Engineer: A lone phenylalanine is the only aromatic residue in this glutamate-rich site on a phosphopantetheine-binding protein from Symbiobacterium. The binder is an antibody Fv.

The target sequence is: MNLKYEALKVIREQVGDRGIGLTTTVAALTEKYETSIEQLVEALESEFGVELSEELVVDAETVGDLCALVARADE

The starting design is: VH: QVQLKESGPGILQPSQTLSLTCSFSGFSLSKPFYIVSWIRQPSGKGLEWLAHIWSSDNKNYNPSLKSRLKISKDTSNNQVFLKITSVDTADTATYYCVQERKNYWGQGTSVTVSS VL: DIVLTQSPGSLAVSLGQRATISCRASESSPYGRNKAMHWYQQKPGQPPKLLIYRVSNRASGIPDRFSGSGSRTDFTLTINPVEADDVATYYCQQLRGHLLTFGAGTKLEIK

Computed backbone of the complex, before any changes:
Amino acid sequence: MNLKYEALKVIREQVGDRGIGLTTTVAALTEKYETSIEQLVEALESEFGVELSEELVVDAETVGDLCALVARADE
Amino acid sequence: QVQLKESGPGILQPSQTLSLTCSFSGFSLSKPFYIVSWIRQPSGKGLEWLAHIWSSDNKNYNPSLKSRLKISKDTSNNQVFLKITSVDTADTATYYCVQERKNYWGQGTSVTVSS
Amino acid sequence: DIVLTQSPGSLAVSLGQRATISCRASESSPYGRNKAMHWYQQKPGQPPKLLIYRVSNRASGIPDRFSGSGSRTDFTLTINPVEADDVATYYCQQLRGHLLTFGAGTKLEIK
Repeated sequence: MNLKYEALKVIREQVGDRGIGLTTTVAALTEKYETSIEQLVEALESEFGVELSEELVVDAETVGDLCALVARADE
Repeated sequence: QVQLKESGPGILQPSQTLSLTCSFSGFSLSKPFYIVSWIRQPSGKGLEWLAHIWSSDNKNYNPSLKSRLKISKDTSNNQVFLKITSVDTADTATYYCVQERKNYWGQGTSVTVSS
Repeated sequence: DIVLTQSPGSLAVSLGQRATISCRASESSPYGRNKAMHWYQQKPGQPPKLLIYRVSNRASGIPDRFSGSGSRTDFTLTINPVEADDVATYYCQQLRGHLLTFGAGTKLEIK
């Protein structure tokens, strides 16, 4: 199972926009939907039961970067 | 070592506003990625979540109490606040602040609303 | 919005026996994993102490006679064997985005 794709689905559901892709920047997402990176991280952690590294999260530029952290943390 | 300490009035009367402060040491509220909650517990009863505030300043409230609650923070003084307006005896409880991501709890502060 | 229903409300268990506490969430997560379920132990006059986080992981210093399991909407805390020090109230707890929710608690006694 590709956790990166499952994580993308969680982010799409969190903001209510199926058009969000892996290349969407986190900055664009948080500006458009008045969400925060902390809330996106919490939604992912709650769904997958992982704890994402705060150091790696601050370096994430895209939705794809966040989703990759989920797959990495679950290993 | 992270410590959270609640402070409040101890005793107050119905219709007053309850003001609570959570003071942090060993952890900075200027950093990202925290959630601070207020949780209360009447004597002999269960835990009731009241509100939380995120490092981003996003706030959420218990829907049954939301009209009476206000949470805020002062990052420069490392404090989180909760106000509860129009208190009555049902607000008598021990009040805890909690840093949720790392599961740090304060010791609690007792509040009695007496008529 | 989310309700956590614990059962039973109280139980009495003989020393050395197994105690099982159930927590049922009124909703699952959108994709069914729903892994942010936590268990706390609380003794009188003390704040709650974390026992189990993310369904099945024991917190630091928690003996392996405490275990958690479950998925979707049904979660279980198991204490086996029960010891005298386990007399306490146990709470399940979940944080999902907007709300933090506790179960009503289960009081464990030794019979």

How should I read the results?

Analyst: Structures and outcomes alike come from a prediction model, not an assay. Numbering is sequential along each chain. Antibody residues are labelled heavy or light, and all others belong to the target.

Engineer: The first variant combines light Asn34 to Gln in CDR-L1 with light Arg54 to Lys in CDR-L2. What happens?

Analyst: Predicted affinity decreases. Light Asn34 only grazes Ser46 and Glu47, while light Arg54 hydrogen-bonds to the Gly49 backbone and rests against Gly49 and Val50. The variant has no reliable pose, so neither change can be singled out.

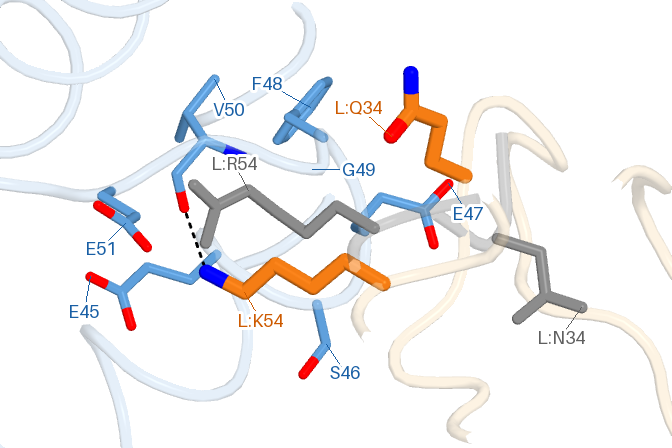
Light Arg54 to Lys and light Asn34 to Gln near Ser46, Glu47 and Gly49, with old side chains gray, new ones orange and target residues blue. These views use one predicted model apiece and draw its polar contacts as dashes; the text follows the consensus of the predictions, so the two can differ.

Engineer: What about light Tyr31 to Lys, in CDR-L1?

Analyst: It is predicted to impair binding. The tyrosine lies against Lys9 and Val10 and hydrogen-bonds to the Lys9 backbone. Lysine gives no dependable pose, but losing the ring and placing a positive charge near Lys9 are plausible costs.

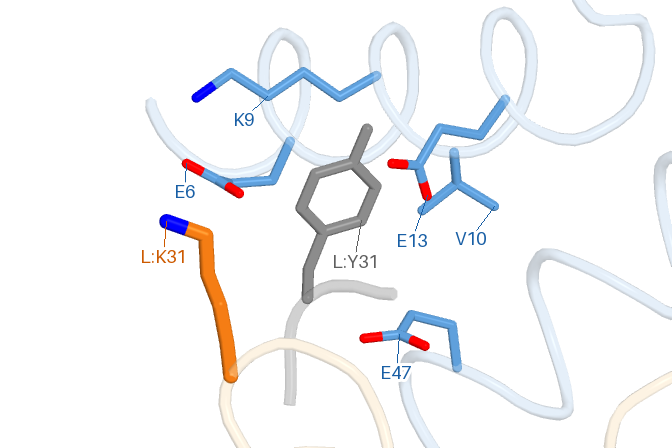
Light Tyr31 to Lys beside Lys9, Val10 and Glu13.

Engineer: And heavy Ser56 to Phe, in CDR-H2?

Analyst: That is predicted to be neutral. Serine's hydrogen bond to Ser36 gives way to packing against Ser36, Ile37 and Glu38, and the backbones of heavy residues 55 and 56 now bond to Glu38. The gains and the loss seem to cancel.

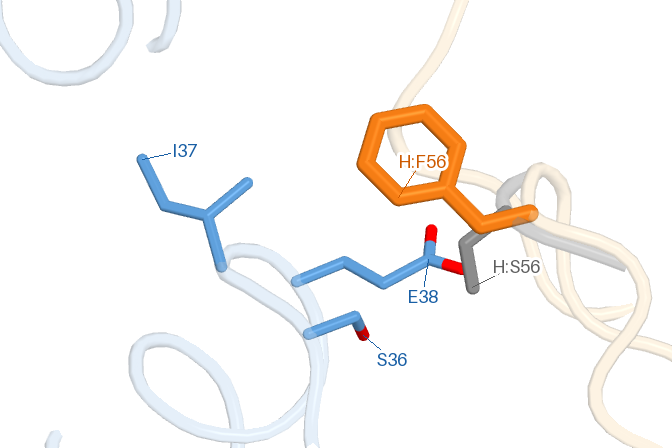
Heavy Ser56 to Phe beside Ser36, Ile37 and Glu38.

Engineer: How does heavy Ile35 to Pro fare, in CDR-H1?

Analyst: It is predicted to improve binding and joins the working design. Isoleucine only brushes Glu42, and proline makes no lasting contact. Nearby, though, heavy Pro32 now meets Glu38, and heavy Phe33 adds packing on Val41 and a backbone hydrogen bond to Glu38. Proline restricts the backbone, so it may hold the loop in a better-fitting shape. That apparently outweighs losing the hydrogen bonds from heavy Ser56 to Ser36 and from light Tyr31 to Lys9.

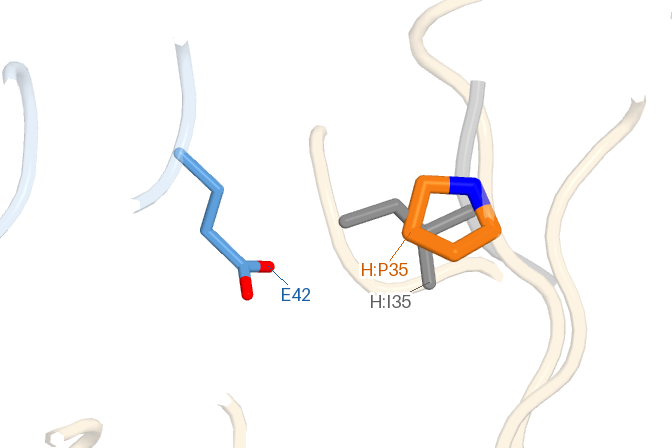
Heavy Ile35 to Pro near Glu42.

Engineer: What does light Lys35 to Arg do, in CDR-L1?

Analyst: Predicted affinity is essentially unchanged, so lysine stays. Both residues make a backbone-to-backbone hydrogen bond with Ser46, which needs no particular side chain. Arginine extends the packing from Gly49 to Glu47 and Phe48, and light Tyr31 regains its bond to Lys9, without evident benefit.

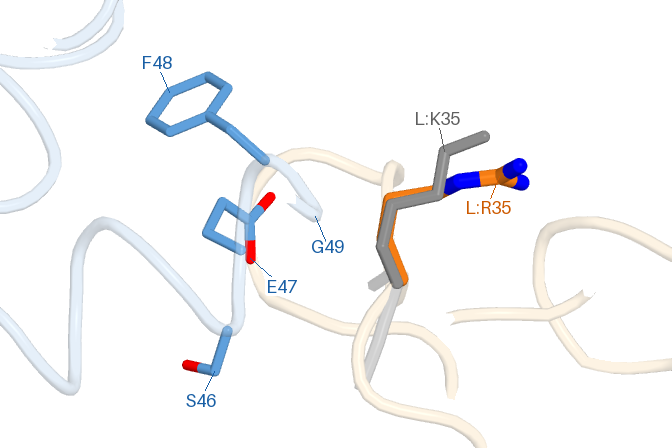
Light Lys35 to Arg beside Ser46, Glu47, Phe48 and Gly49.

Engineer: Suppose heavy Arg101 to Asn, in CDR-H3, comes with light Tyr31 to Phe?

Analyst: The pair is inferior by the score. Heavy Arg101 forms salt bridges with Glu45 and Glu54 and bonds to the Leu52 backbone, whereas the short, neutral asparagine holds nothing consistently. Heavy Ser55 also loses its bond to Glu38. Light Phe31 keeps the packing on Lys9 and Val10 and adds Glu47. The lost salt bridges are the likelier cause, though this variant cannot separate the changes.

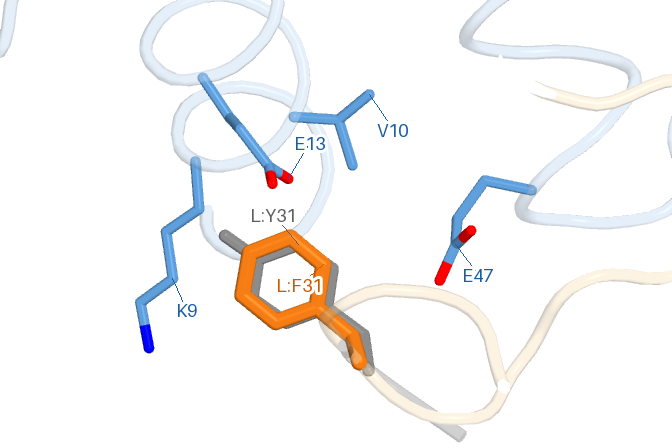
Light Tyr31 to Phe beside Lys9, Val10 and Glu47.

Engineer: What follows from light His98 to Asn, in CDR-L3?

Analyst: Predicted affinity increases, and the change is carried forward. Asparagine keeps histidine's hydrogen bonds to Gln14 and Glu42 and adds one to the Gln39 backbone, while its packing narrows to Gln39. A compact amide that both donates and accepts hydrogen bonds seems to suit this polar spot better than a ring. Elsewhere, heavy Arg101 loses its bond to Leu52.

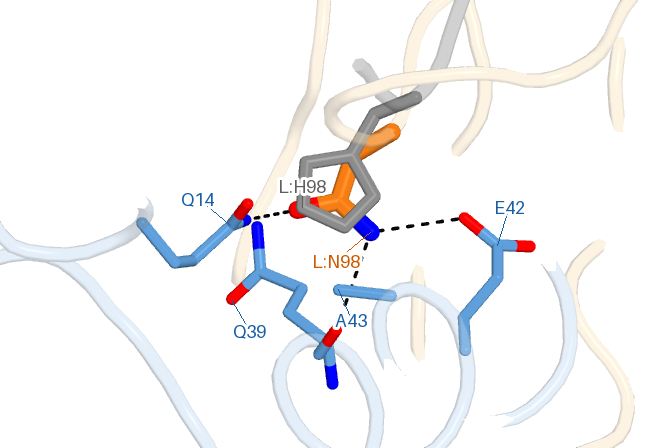
Light His98 to Asn among Gln14, Gln39 and Glu42.

Engineer: And heavy Arg101 to Tyr?

Analyst: It is predicted to diminish binding sharply. The salt bridge to Glu45 disappears, and tyrosine finds no stable partner. Heavy Asn58 picks up Ser36, while light Lys35 slips off Phe48. An uncharged ring appears to be a poor substitute among these carboxylates.

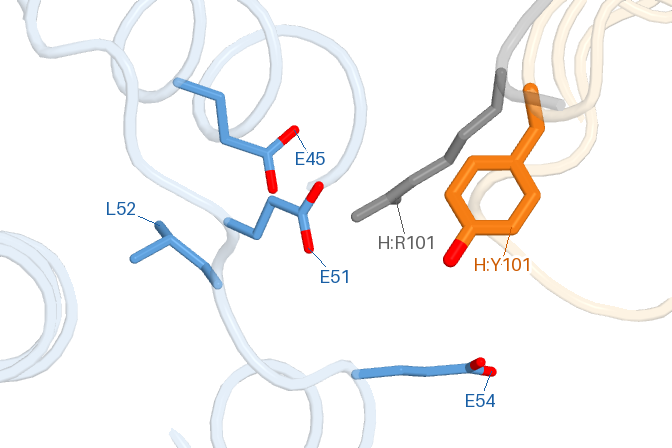
Heavy Arg101 to Tyr near Glu45, Glu51, Leu52 and Glu54.

Engineer: How does light Lys35 to Arg behave in the current working design?

Analyst: It is predicted to be neutral here too, and is not kept. The backbone bond to Ser46 and the packing on Phe48 and Gly49 remain, with an added backbone bond to Glu47. Either long, basic side chain seems to serve.

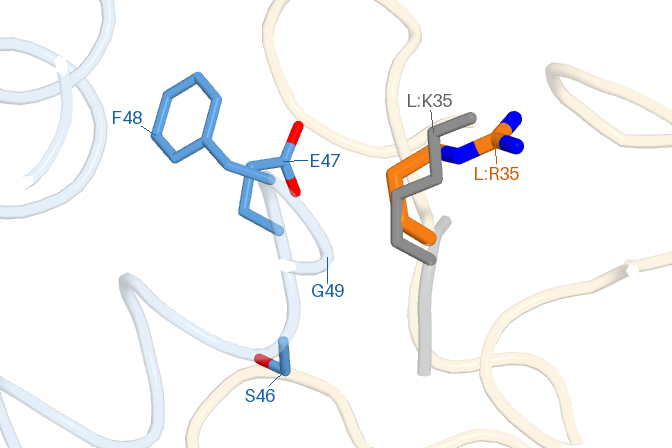
Light Lys35 to Arg along Ser46, Glu47, Phe48 and Gly49.

Engineer: What about heavy Asn58 to Ser, in CDR-H2, together with light Arg54 to Ser?

Analyst: Together they are predicted to boost binding, and both enter the working design. Heavy Ser58 retains the packing on Gln39 and adds a hydrogen bond to Ser36, as suits a small hydroxyl side chain. Light Ser54 hardly reaches Gly49, where the arginine rested. Meanwhile heavy Lys102 gains a salt bridge with Glu51, heavy Arg101 recovers its bond to Leu52, and light Lys35 bonds to the Glu47 backbone. The credit cannot be divided between the two changes.

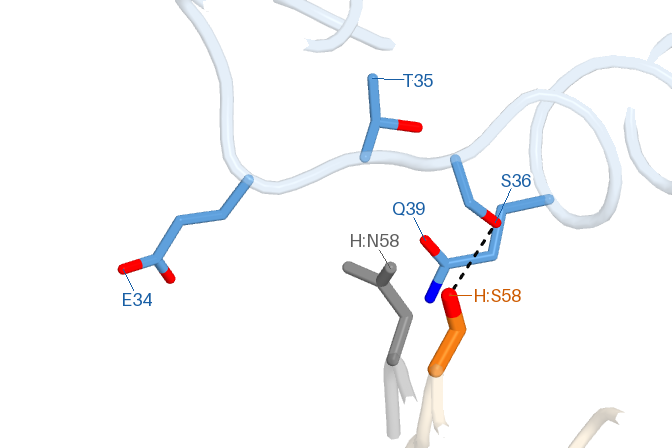
Heavy Asn58 to Ser beside Ser36 and Gln39.

Engineer: And heavy Pro35 to Gly with light Lys35 to Arg?

Analyst: Predicted affinity decreases steeply. Heavy Gly35 lacks even proline's faint touch on Glu42, heavy Tyr34 loses its hydrogen bond and packing with Glu54, and heavy Trp54 leaves Gln39. Light Arg35 keeps Phe48 and Gly49 but lets go of Glu47. A loosened CDR-H1 is a reasonable suspicion, although both changes may contribute.

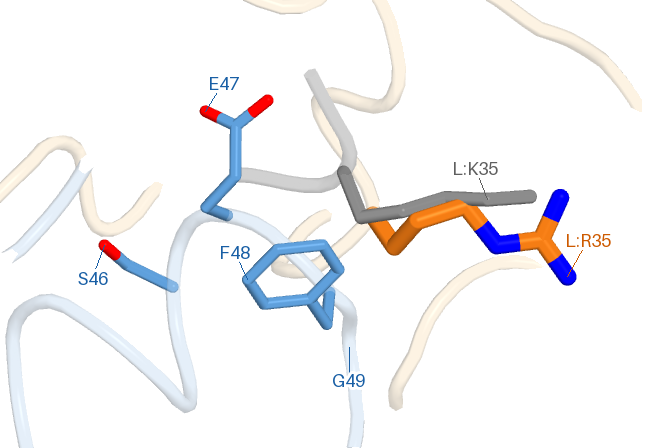
Light Lys35 to Arg near Glu47, Phe48 and Gly49.

Engineer: What does light Gly97 to Leu do, in CDR-L3?

Analyst: It makes no real difference to predicted binding, so glycine remains. Glycine just skims Gln14, while leucine leans on Glu13 and Gln14. There is room for the bulk, but these polar neighbours probably offer a hydrophobic side chain little reward.

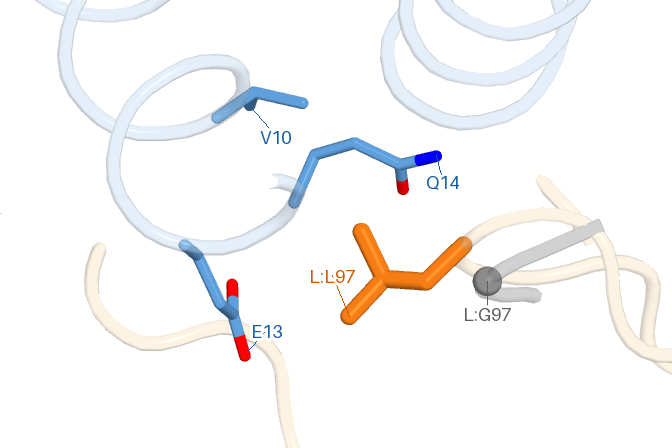
Light Gly97 to Leu beside Glu13 and Gln14.

Engineer: How about heavy Ser58 to Pro?

Analyst: That is predicted to be strongly deleterious. Proline sits against Ser36 and Gln39 but cannot donate a hydrogen bond, and the one to Ser36 is gone. Since asparagine also lacked that bond, so large a drop may additionally reflect strain in the CDR-H2 backbone.

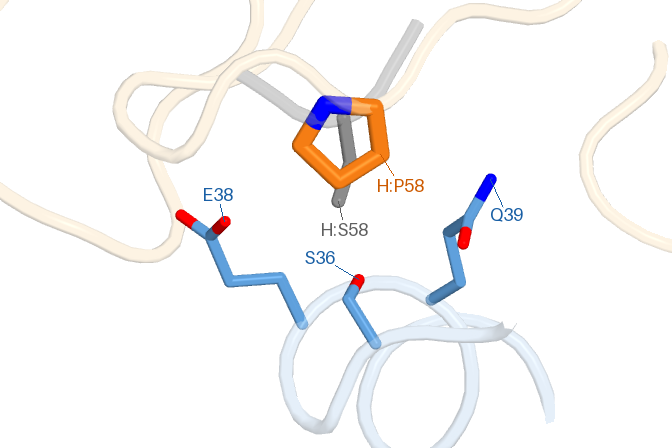
Heavy Ser58 to Pro beside Ser36 and Gln39.

Engineer: And heavy Ser56 to Phe in this working design?

Analyst: This time it is predicted to impair binding. Serine now bonds to Glu38 through both backbone and side chain, and phenylalanine trades those bonds for packing on Glu38, Gln39 and Glu42. Light Tyr31 gains Glu47, but heavy Phe33 leaves Ile37, and heavy Tyr34 and heavy Arg101 lose their polar links to Glu54. The ring, tolerated earlier, seems costly once the serine and its surroundings have settled into this arrangement.

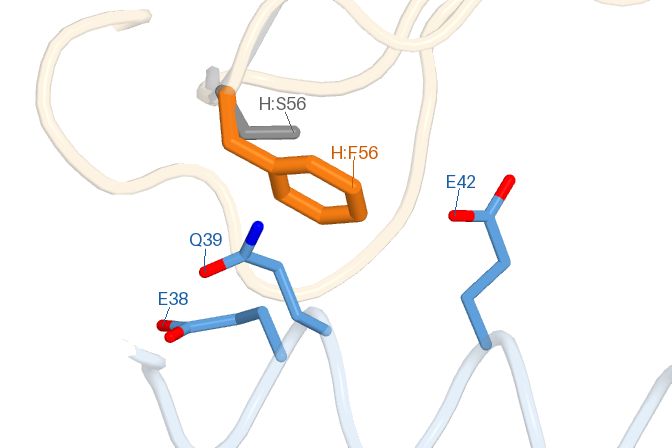
Heavy Ser56 to Phe near Glu38, Gln39 and Glu42, with the old binder laid onto the new pose.

Engineer: What happens with heavy Pro35 to Gly alone?

Analyst: It is inferior by the score. Glycine makes no persistent contact, and the pose moves. Heavy His52, heavy Trp54 and heavy Asn60 gain hydrogen bonds to Glu42, but heavy Tyr34 again loses Glu54 and heavy Trp54 again loses Gln39. Those losses therefore do not require the light chain change, which supports the idea that proline helps by shaping its loop.

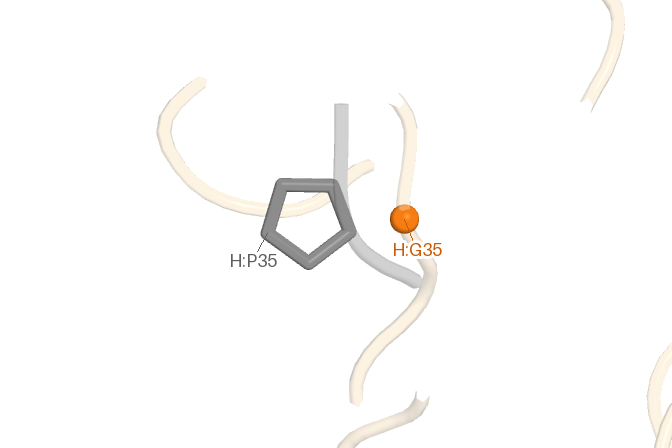
Heavy Pro35 to Gly, with the old binder laid onto the new pose and no target residue close enough to draw.

Engineer: And heavy Arg101 to Tyr in the present background?

Analyst: Predicted affinity decreases greatly. A hydrogen bond to Glu51 replaces the salt bridges to Glu45 and Glu54 and the bond to Leu52. Heavy Lys102 loses its salt bridge and heavy Tyr34 leaves Glu54, and new contacts from heavy Lys59 and light Tyr31 do not compensate. All the replacements here are consistent with a need for arginine's reach and charge.

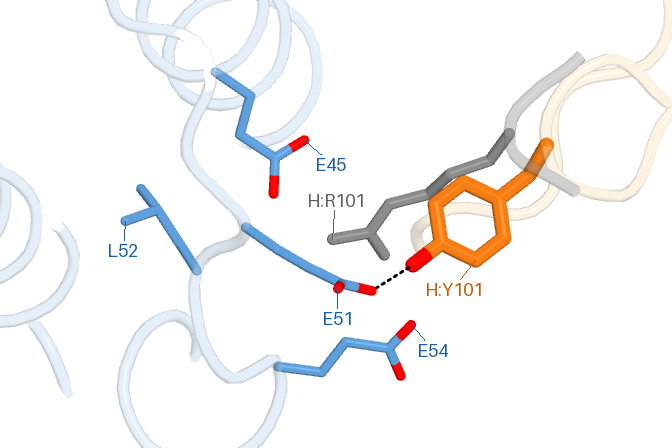
Heavy Arg101 to Tyr among Glu45, Glu51, Leu52 and Glu54.

Engineer: What about heavy Lys31 to Leu, in CDR-H1?

Analyst: It is predicted to diminish binding markedly. Lysine only just reaches Glu54, and leucine has no regular contact. Heavy Tyr34 loses Glu54, heavy Asn60 switches from Gln39 to Glu42, and light Tyr31 gains Glu47. The direct contacts don't explain so large an effect, though longer-range attraction to the acidic surface may matter.

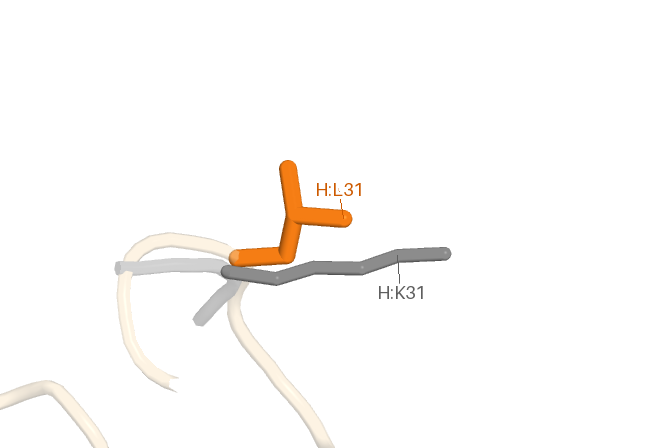
Heavy Lys31 to Leu, with the old binder laid onto the new pose and no target residue close enough to draw.

Engineer: And heavy Trp54 to Arg, in CDR-H2?

Analyst: That is far inferior by the score. Tryptophan spreads over Glu38, Gln39 and Glu42. Arginine forms a salt bridge with Glu42 and still meets Glu38, but it loses Gln39 and the binder repositions. Despite new hydrogen bonds to Glu42 and Glu47, heavy Phe33 leaves Ile37, and heavy Ser56 and heavy Ser58 lose their bonds to Glu38 and Ser36. The broad ring probably seats this region in a way that charge cannot.

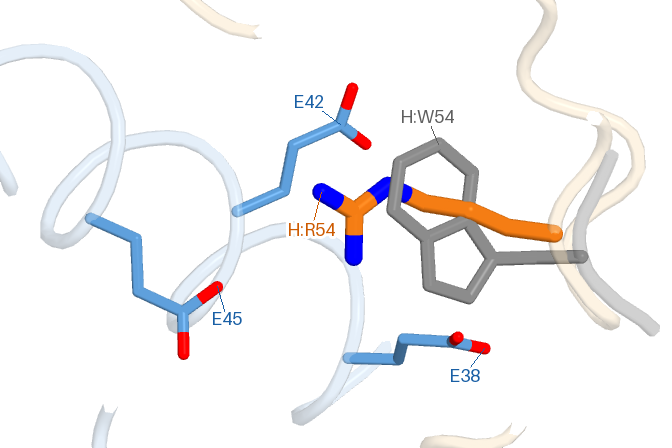
Heavy Trp54 to Arg near Glu38, Glu42 and Glu45, with the old binder laid onto the new pose.

Engineer: Which design is best overall?

Analyst: The one carrying heavy Ile35 to Pro, heavy Asn58 to Ser, light Arg54 to Ser and light His98 to Asn. It is predicted to bind far better than the start, with a confidently modelled interface.

Its sequence is: VH: QVQLKESGPGILQPSQTLSLTCSFSGFSLSKPFYPVSWIRQPSGKGLEWLAHIWSSDSKNYNPSLKSRLKISKDTSNNQVFLKITSVDTADTATYYCVQERKNYWGQGTSVTVSS VL: DIVLTQSPGSLAVSLGQRATISCRASESSPYGRNKAMHWYQQKPGQPPKLLIYSVSNRASGIPDRFSGSGSRTDFTLTINPVEADDVATYYCQQLRGNLLTFGAGTKLEIK

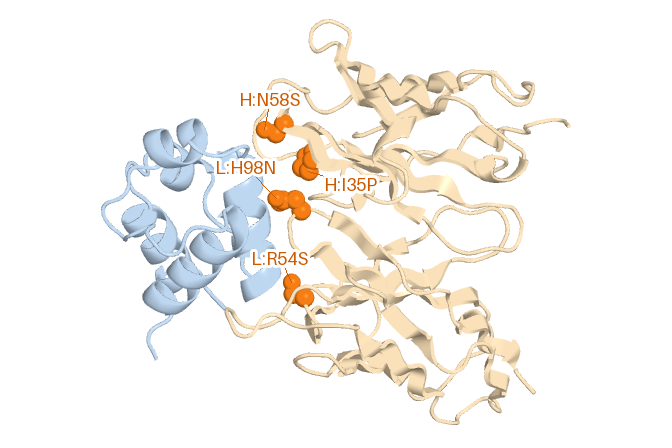
The whole final complex, with the target pale blue, the binder pale orange and the side chains that differ from the start as orange spheres.

Engineer: So what does this target want from a binder?

Analyst: The predictions favor well-placed positive charge, with heavy Arg101 between Glu45 and Glu54 and lysine kept at heavy 31. Heavy Lys102, light Arg33 and light Arg96 also pair with Glu51, Glu6 and Glu47, though none is varied here.

They favor aromatic rings too: heavy Trp54 across Glu38, Gln39 and Glu42, heavy Phe33 on Ile37, Val41 and Val57, heavy Tyr34 at Glu54, and light Tyr31 against Lys9. Proline at heavy 35 appears to support its loop. Small polar side chains suit heavy 56, heavy 58 and light 98, while CDR-L1 holds Ser46 and Glu47 largely through its backbone.

The predictions argue against removing the charge at heavy 101 or 31, swapping heavy Trp54 or light Tyr31 for a basic residue, and placing glycine at heavy 35, proline at heavy 58 or phenylalanine at heavy 56. Extra bulk at light 35 or 97 brings no predicted gain.